The starting design was an 89-residue minibinder set against a bacterial Zn-ribbon domain-containing OB-fold protein.

Target: MPDWTQEVEVLIDEGRISVPYSWTVGTTLSRFYCELRDNGKIWANRCPECGTVFVPPKIKCINCYQDLHDWVELPGTGTVETFTVVRYEEPAIHPRKAPFVYGIIKMDGADTGMLHFIDEIEPEKVKAGMRVEAVLEDERDGNILDIKHFRPLKPGSGG

Starting binder: GGHKMLVIYAFIEKEESDDPDYDSYRVTIEIFENDKLILKFDLEIFSKSLDKVFEFLRQYIDQIVLARKNAEREEYRVDVVLVITVYEN

This is the structural model for those sequences.
Amino acid sequence: MPDWTQEVEVLIDEGRISVPYSWTVGTTLSRFYCELRDNGKIWANRCPECGTVFVPPKIKCINCYQDLHDWVELPGTGTVETFTVVRYEEPAIHPRKAPFVYGIIKMDGADTGMLHFIDEIEPEKVKAGMRVEAVLEDERDGNILDIKHFRPLKPGSGG
Amino acid sequence: GGHKMLVIYAFIEKEESDDPDYDSYRVTIEIFENDKLILKFDLEIFSKSLDKVFEFLRQYIDQIVLARKNAEREEYRVDVVLVITVYEN
Repeated sequence: MPDWTQEVEVLIDEGRISVPYSWTVGTTLSRFYCELRDNGKIWANRCPECGTVFVPPKIKCINCYQDLHDWVELPGTGTVETFTVVRYEEPAIHPRKAPFVYGIIKMDGADTGMLHFIDEIEPEKVKAGMRVEAVLEDERDGNILDIKHFRPLKPGSGG
Repeated sequence: GGHKMLVIYAFIEKEESDDPDYDSYRVTIEIFENDKLILKFDLEIFSKSLDKVFEFLRQYIDQIVLARKNAEREEYRVDVVLVITVYEN
């Protein structure tokens, strides 16, 4: 029994996932991955009602429930919003050896962020608010790992 | 194909941070598959708010669940329940 000395607030968030091994990801995510694979471009989509720009792109706006058909190319830069250094080893779940850095990258040009690896920096030097850029694989397979990771955005490298 | 029930407990405790603009959150994750504990780990998450920690956890857990399903190499249905307990001091 945990010794809770303060008010405890229980927040229950239930999610149900059905993921068959060969399941189609839908036309929206398929387009996102094909553009990443074939053209090295990161796309988002915009709600026609509220203007919210989602990355990864969504089928429907969570605020307005409108279908999202207005695609917006992102520059591939962003800001580290939330991060952790993952220090445990579980090869069946983690394809990378620990330690590695996972973080939410608030993407420039979008109102949302995406979870991905942060690398080319010592883990203990990663900070929230840090400017980063996507590093793409040279050979791409059409999945999120076509973005190898995000790295610190260096002065003078944006040109 | 099978049917699996994953129950994921996230125990969240806010910790003091040396950075005045961000908080540190200690998060313990326990993953049960059909009532058996299969994975337990701790994270220290830097974030401006608890809402951002929730967003991080949802995306992180989705990645873990997807990786586990791909490792099984079988078509099966997975129902996932996330239970979050927040500890305040």

The binder's third strand ran along a target strand, with backbone hydrogen bonds from Phe46 to target Phe83 and from Glu44 to target Thr84. Its helix laid Phe56, Gln59 and Tyr60 over target Tyr102, Ile104 and Leu115, and reached Ile93 in a target loop.

All structures and binding outcomes here were computed predictions, and none was measured. Each variant was compared with the reference, the best design up to that point. Swaps were always in the binder, and the residues they contacted belonged to the target.

## Variant 1: Y22Q/F41Y

Loop residue Tyr22 rested on Ala128, and Phe41, in the third strand, on Tyr88. The modelled interaction got stronger, and this variant became the reference. Gln22 added Phe83 and a hydrogen bond to the Ala128 backbone, while Tyr41 also reached Ile93 and His94. Binder Asp19 gained a salt bridge with Lys127. Either swap could have supplied the benefit.

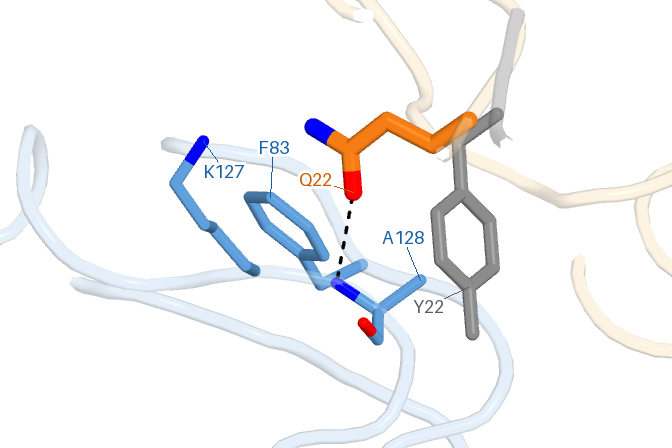
Y22Q near target Phe83, Lys127 and Ala128, with the old side chain gray, the new one orange and target residues blue. Dashes in these pictures mark polar contacts in a single prediction; the text counts only contacts that most of the models share.

## Variant 2: I38K/S47A

Ile38 had no lasting contact, whereas Ser47, in the third strand, hydrogen-bonded to Thr82. Predicted binding held level. Lys38 stayed clear of the target and Ala47 still touched Thr82, so the lost hydrogen bond seemed dispensable.

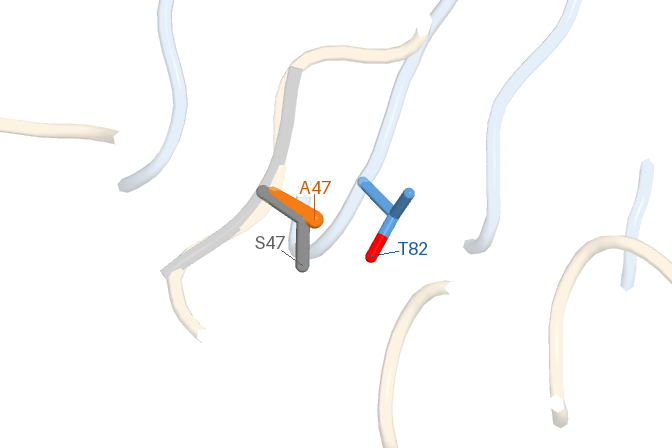
S47A beside target Thr82.

## Variant 3: I45Q/F46T

Ile45 only brushed Thr82, Phe83 and Thr84, while Phe46 paired with Phe83 and lay against it. The modelled interaction became far weaker, with no reliable placement of the binder. Replacing adjacent hydrophobic residues with polar ones may have unsettled the pairing strand.

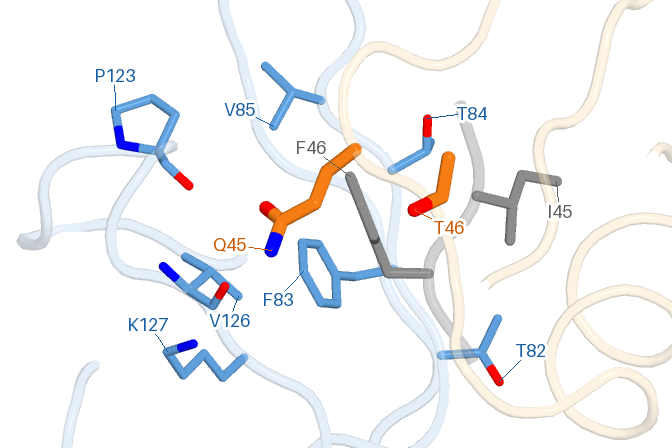
I45Q/F46T overlaid on the reference pose, near target Thr82, Phe83 and Thr84.

## Variant 4: I45Y/F54I

Ile45, with its light strand contacts, was swapped alongside Phe54, a helix residue without a steady target partner. Predicted binding fell sharply, and the complex had no dependable arrangement. Tyrosine may have crowded the strand, or losing Phe54 may have loosened the binder's fold.

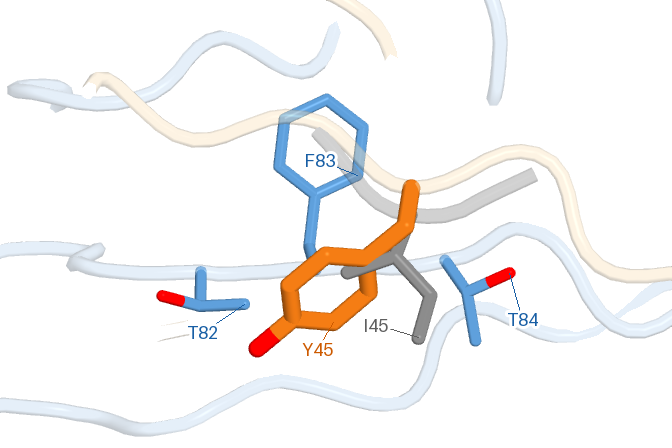
I45Y overlaid on the reference pose, near target Thr82, Phe83 and Thr84.

## Variant 5: A67R/V81E

Helix residue Ala67 touched Ile93, and the binder's Val81, in its fourth strand, made no regular contact. The modelled interaction was essentially unchanged. Arg67 met Ile93 and Pro95 and hydrogen-bonded to the Ile93 backbone, but the binder shifted, and these additions brought no net gain.

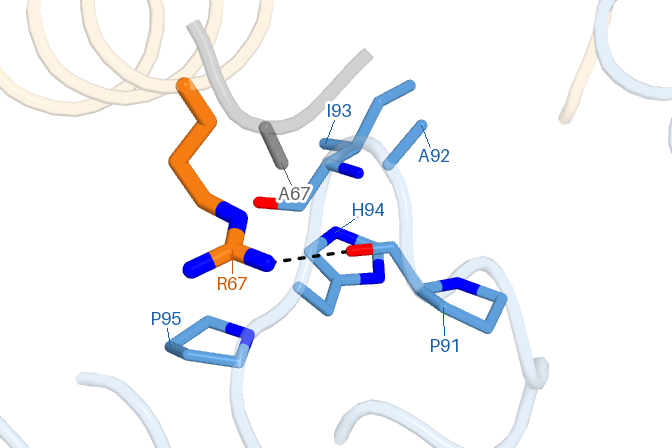
A67R beside the target loop from Pro91 to Pro95.

## Variant 6: I45F/E55W

Ile45 sat lightly on the target strand, and Glu55, in the helix, grazed Ile104. A much weaker modelled interaction followed, with no trustworthy pose. Every replacement of Ile45 had now fared badly, suggesting a need for its branched aliphatic shape, although each came with another swap.

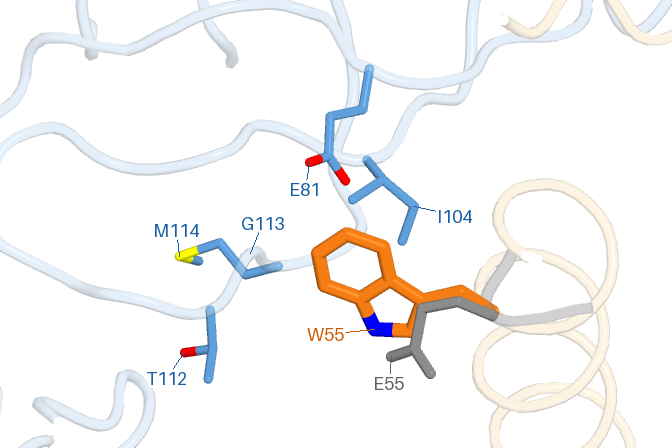
E55W overlaid on the reference pose, near target Glu81, Ile104 and Met114.

## Variant 7: Q22T/F56E

Gln22 contacted Phe83 and Ala128, while Phe56 covered a patch running from Thr82 and Thr84 to Tyr102, Ile104 and Leu115. The modelled interaction weakened drastically, leaving the binder's position uncertain. Burying a carboxylate on this largely nonpolar surface would be costly, making Glu56 the likelier cause.

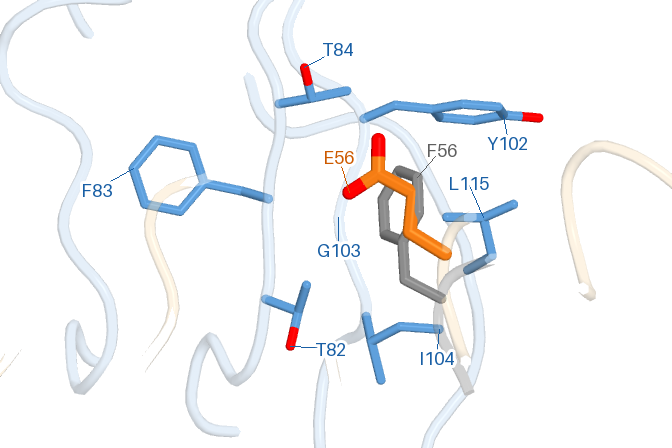
F56E overlaid on the reference pose, near target Tyr102, Ile104 and Leu115.

## Variant 8: L43W/F46Q

In the third strand, Leu43 skimmed Thr84 and Val86, and Phe46 paired with Phe83. Little changed in predicted binding. The binder moved, and Gln46 lost the pairing, but Trp43 spread over the patch around Tyr102, Ile104 and Leu115. That new burial may have offset the loss.

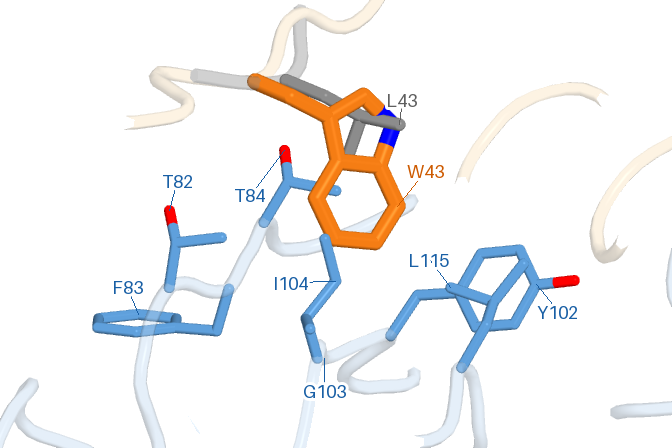
L43W against target Thr84, Tyr102, Ile104 and Leu115.

## Variant 9: Y41R/L82M

Tyr41 lay against Tyr88, Ile93 and His94, while Leu82, in the fourth strand, had no steady partner. The modelled interaction stayed about as strong. In a shifted pose, Arg41 kept Tyr88 and formed a salt bridge with Glu90, perhaps compensating for the other loop contacts.

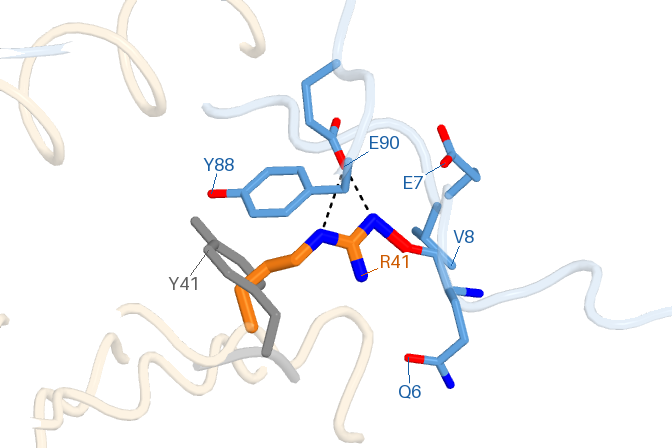
Y41R near target Tyr88 and Glu90.

## Variant 10: F56T/V78Y

Phe56 covered the nonpolar patch, and Val78, in the fourth strand, made no lasting contact. This pair greatly weakened the modelled interaction. The binder shifted, and Thr56 offered only a hydrogen bond to Thr82. Uncovering the patch was a plausible cause, though Tyr78 may also have disturbed the fold.

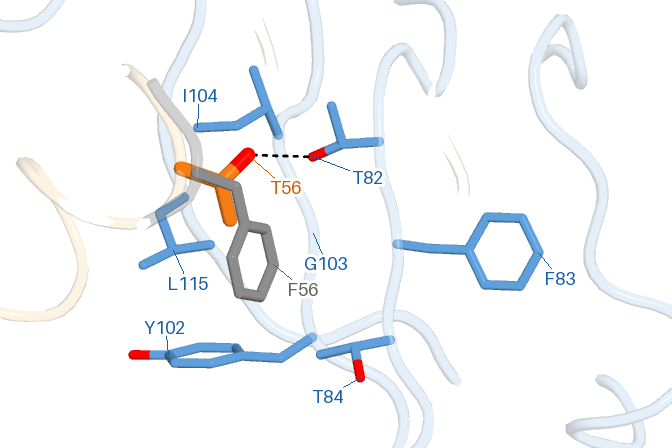
F56T facing target Thr82, Tyr102, Ile104 and Leu115.

## Variant 11: Y41F/F46Y

Tyr41 touched Tyr88, Ile93 and His94, and Phe46 lay on Phe83. Predicted binding was comparable to the reference. Phe41 retained only Tyr88, while Tyr46 preserved both ring contact and backbone pairing with Phe83. Either aromatic residue appeared acceptable at each position.

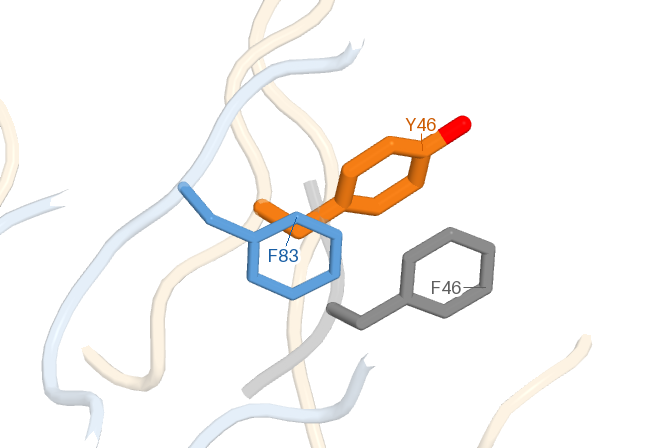
F46Y beside target Phe83.

## Variant 12: Q59H/K69W

On the helix, Gln59 touched Ile104 and Leu115 and hydrogen-bonded to the Gly113 and Leu115 backbones; Lys69 had no regular partner. The modelled interaction came out far weaker. His59 kept the packing without those bonds, Trp69 found Val25, and the binder moved. Glutamine's flexible amide probably suited the exposed backbone better, though the swaps were not separated.

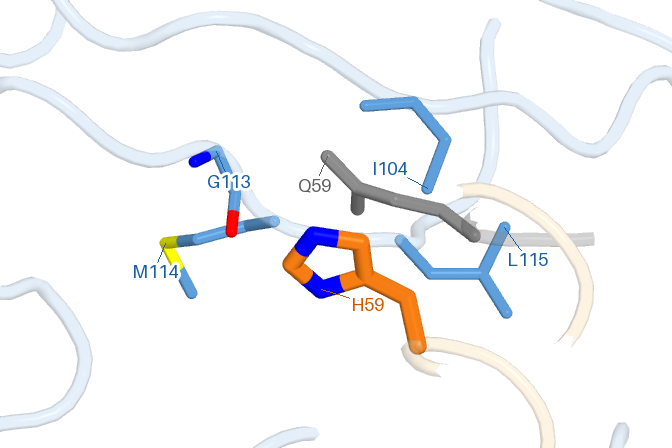
Q59H near target Ile104, Gly113, Met114 and Leu115.

## Variant 13: F46Y/R73K

Phe46 paired with Phe83, and loop residue Arg73 had no steady contact. There was no clear change in the modelled interaction. Tyr46 again kept the pairing, and the binder's fourth strand gained backbone bonds to Gly15 and Ile17 without evident benefit.

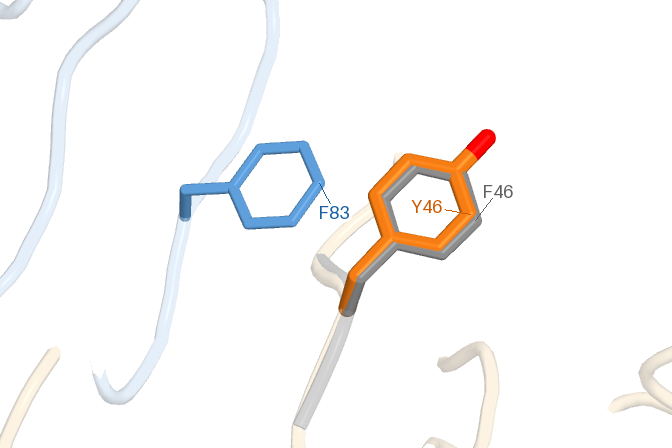
F46Y next to target Phe83.

## Variant 14: F46Y/A67Y

Phe46 lay against Phe83, and Ala67 against Ile93. The modelled interaction strengthened, making this the new reference. Tyr67 covered Ile93 and Pro95, and binder Arg68 also met Ile93. Since F46Y had been neutral in other pairings, Tyr67 was the likelier contributor. Arginine had reached the same residues without gain, so a flat ring may suit this nonpolar loop better.

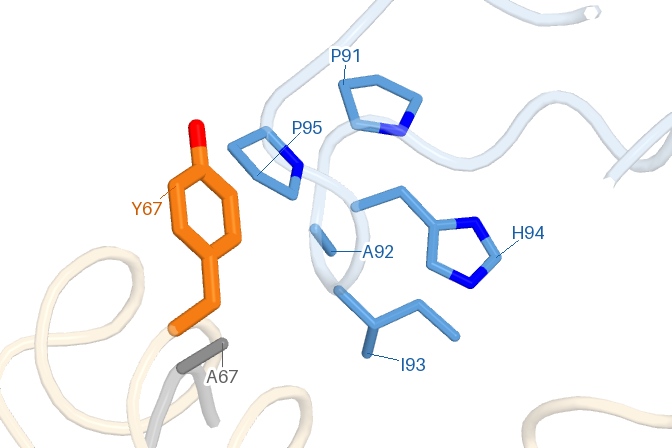
A67Y beside target Ile93, His94 and Pro95.

## Variant 15: E74R/Y87A

Neither Glu74 nor Tyr87, both in binder loops, steadily touched the target in the reference. Predicted binding got weaker. Arg74 came just within reach of Arg16, and the binder shifted, parting its Tyr41 from target His94. Charge repulsion was possible, but the contacts gave no firm explanation.

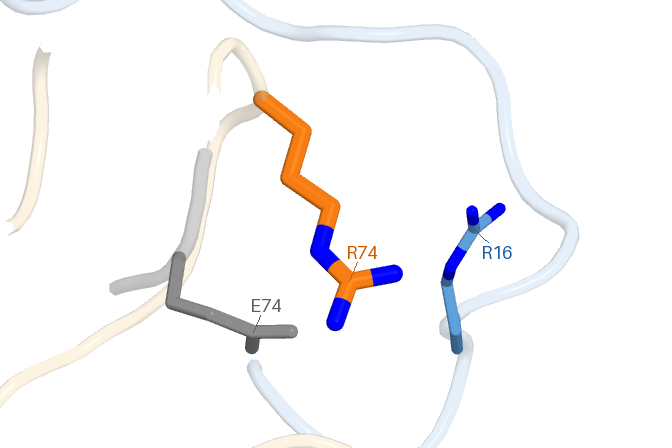
E74R near target Arg16.

## Variant 16: Y46W/Y76S

Tyr46 paired with Phe83, while Tyr76, in the fourth strand, lacked a steady partner. The result was a weaker modelled interaction. Trp46 kept the pairing and Ser76 grazed Trp23, but the pose changed and binder Gln22 left Ala128. The bulkier ring may have displaced that neighbouring loop, though Ser76 could also have been responsible.

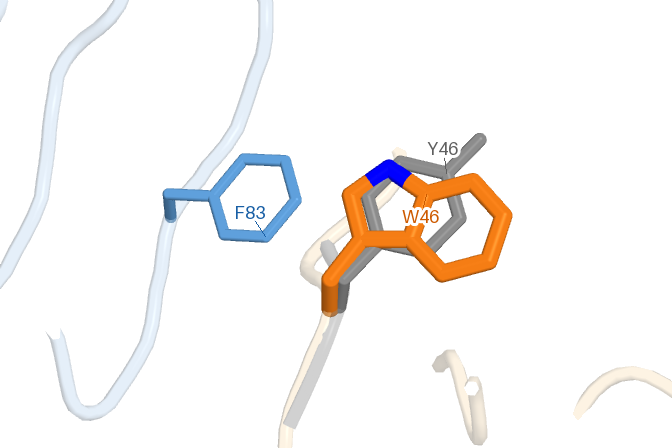
Y46W beside target Phe83.

## Variant 17: I64V/V78S

Helix residue Ile64 touched Ile93, and Val78 had no regular target contact. The modelled interaction weakened substantially. Val64 still met Ile93, and although the binder shifted, the contacts explained little. Both replacements of Val78 had accompanied large losses, hinting at a role in the binder's fold.

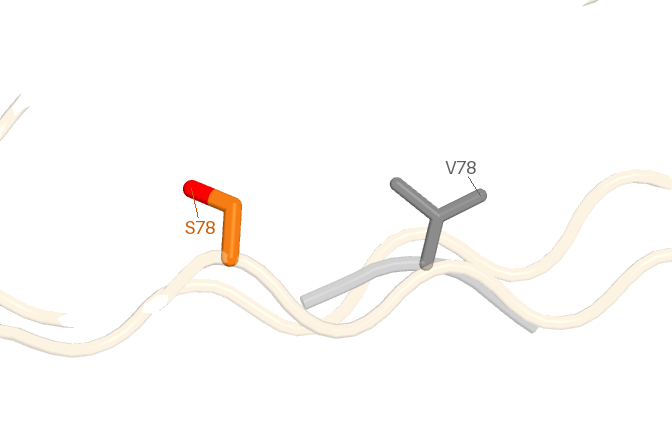
V78S, with no target residue close enough to be drawn.

## Variant 18: V86I/E88K

The binder's loop residues Val86 and Glu88 made no lasting target contact. Predicted binding remained much the same. Their replacements were equally unengaged, which probably explained why even a charge reversal was tolerated.

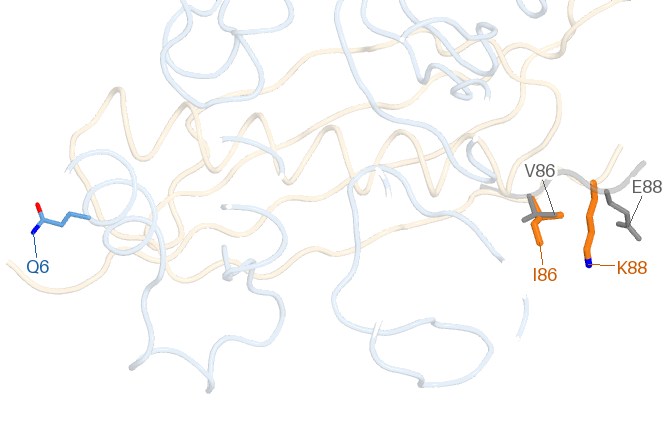
V86I/E88K near target Gln6.

## The final design and the target's preferences

Variant 14 was the best overall, carrying Y22Q/F41Y/F46Y/A67Y. Its modelled interaction was far stronger than that of the start, and its interface was predicted with confidence.

Final binder: GGHKMLVIYAFIEKEESDDPDQDSYRVTIEIFENDKLILKYDLEIYSKSLDKVFEFLRQYIDQIVLYRKNAEREEYRVDVVLVITVYEN

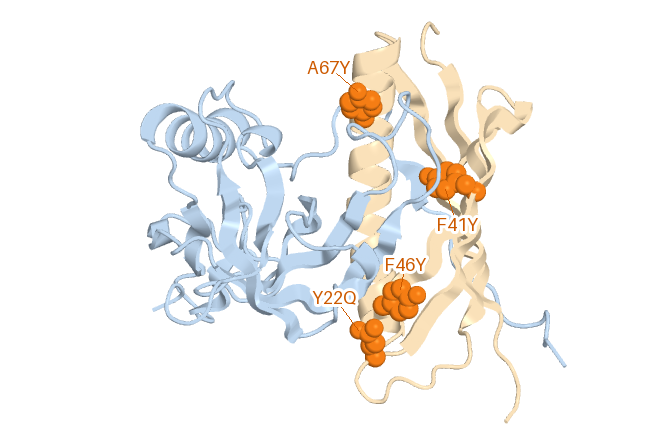
The final complex, with the target pale blue, the binder pale orange and side chains that differ from the start as orange spheres.

The predictions favored a binder that paired with the target strand at Phe83, using phenylalanine or tyrosine at binder position 46, and covered target Tyr102, Ile104 and Leu115 with a large hydrophobic ring, here Phe56. Beside it, binder Gln59 supplied an amide for the exposed target backbone. The target loop around Ile93 and Pro95 was best served by binder Ile64 and Tyr67, with an aromatic residue or arginine at position 41 against target Tyr88. Binder Gln22 added a hydrogen bond to target Ala128.

The predictions argued against small polar or charged residues at binder position 56, and against replacing binder Ile45 or Val78 despite their sparse contacts. Because swaps always came in pairs, these preferences remained inferences.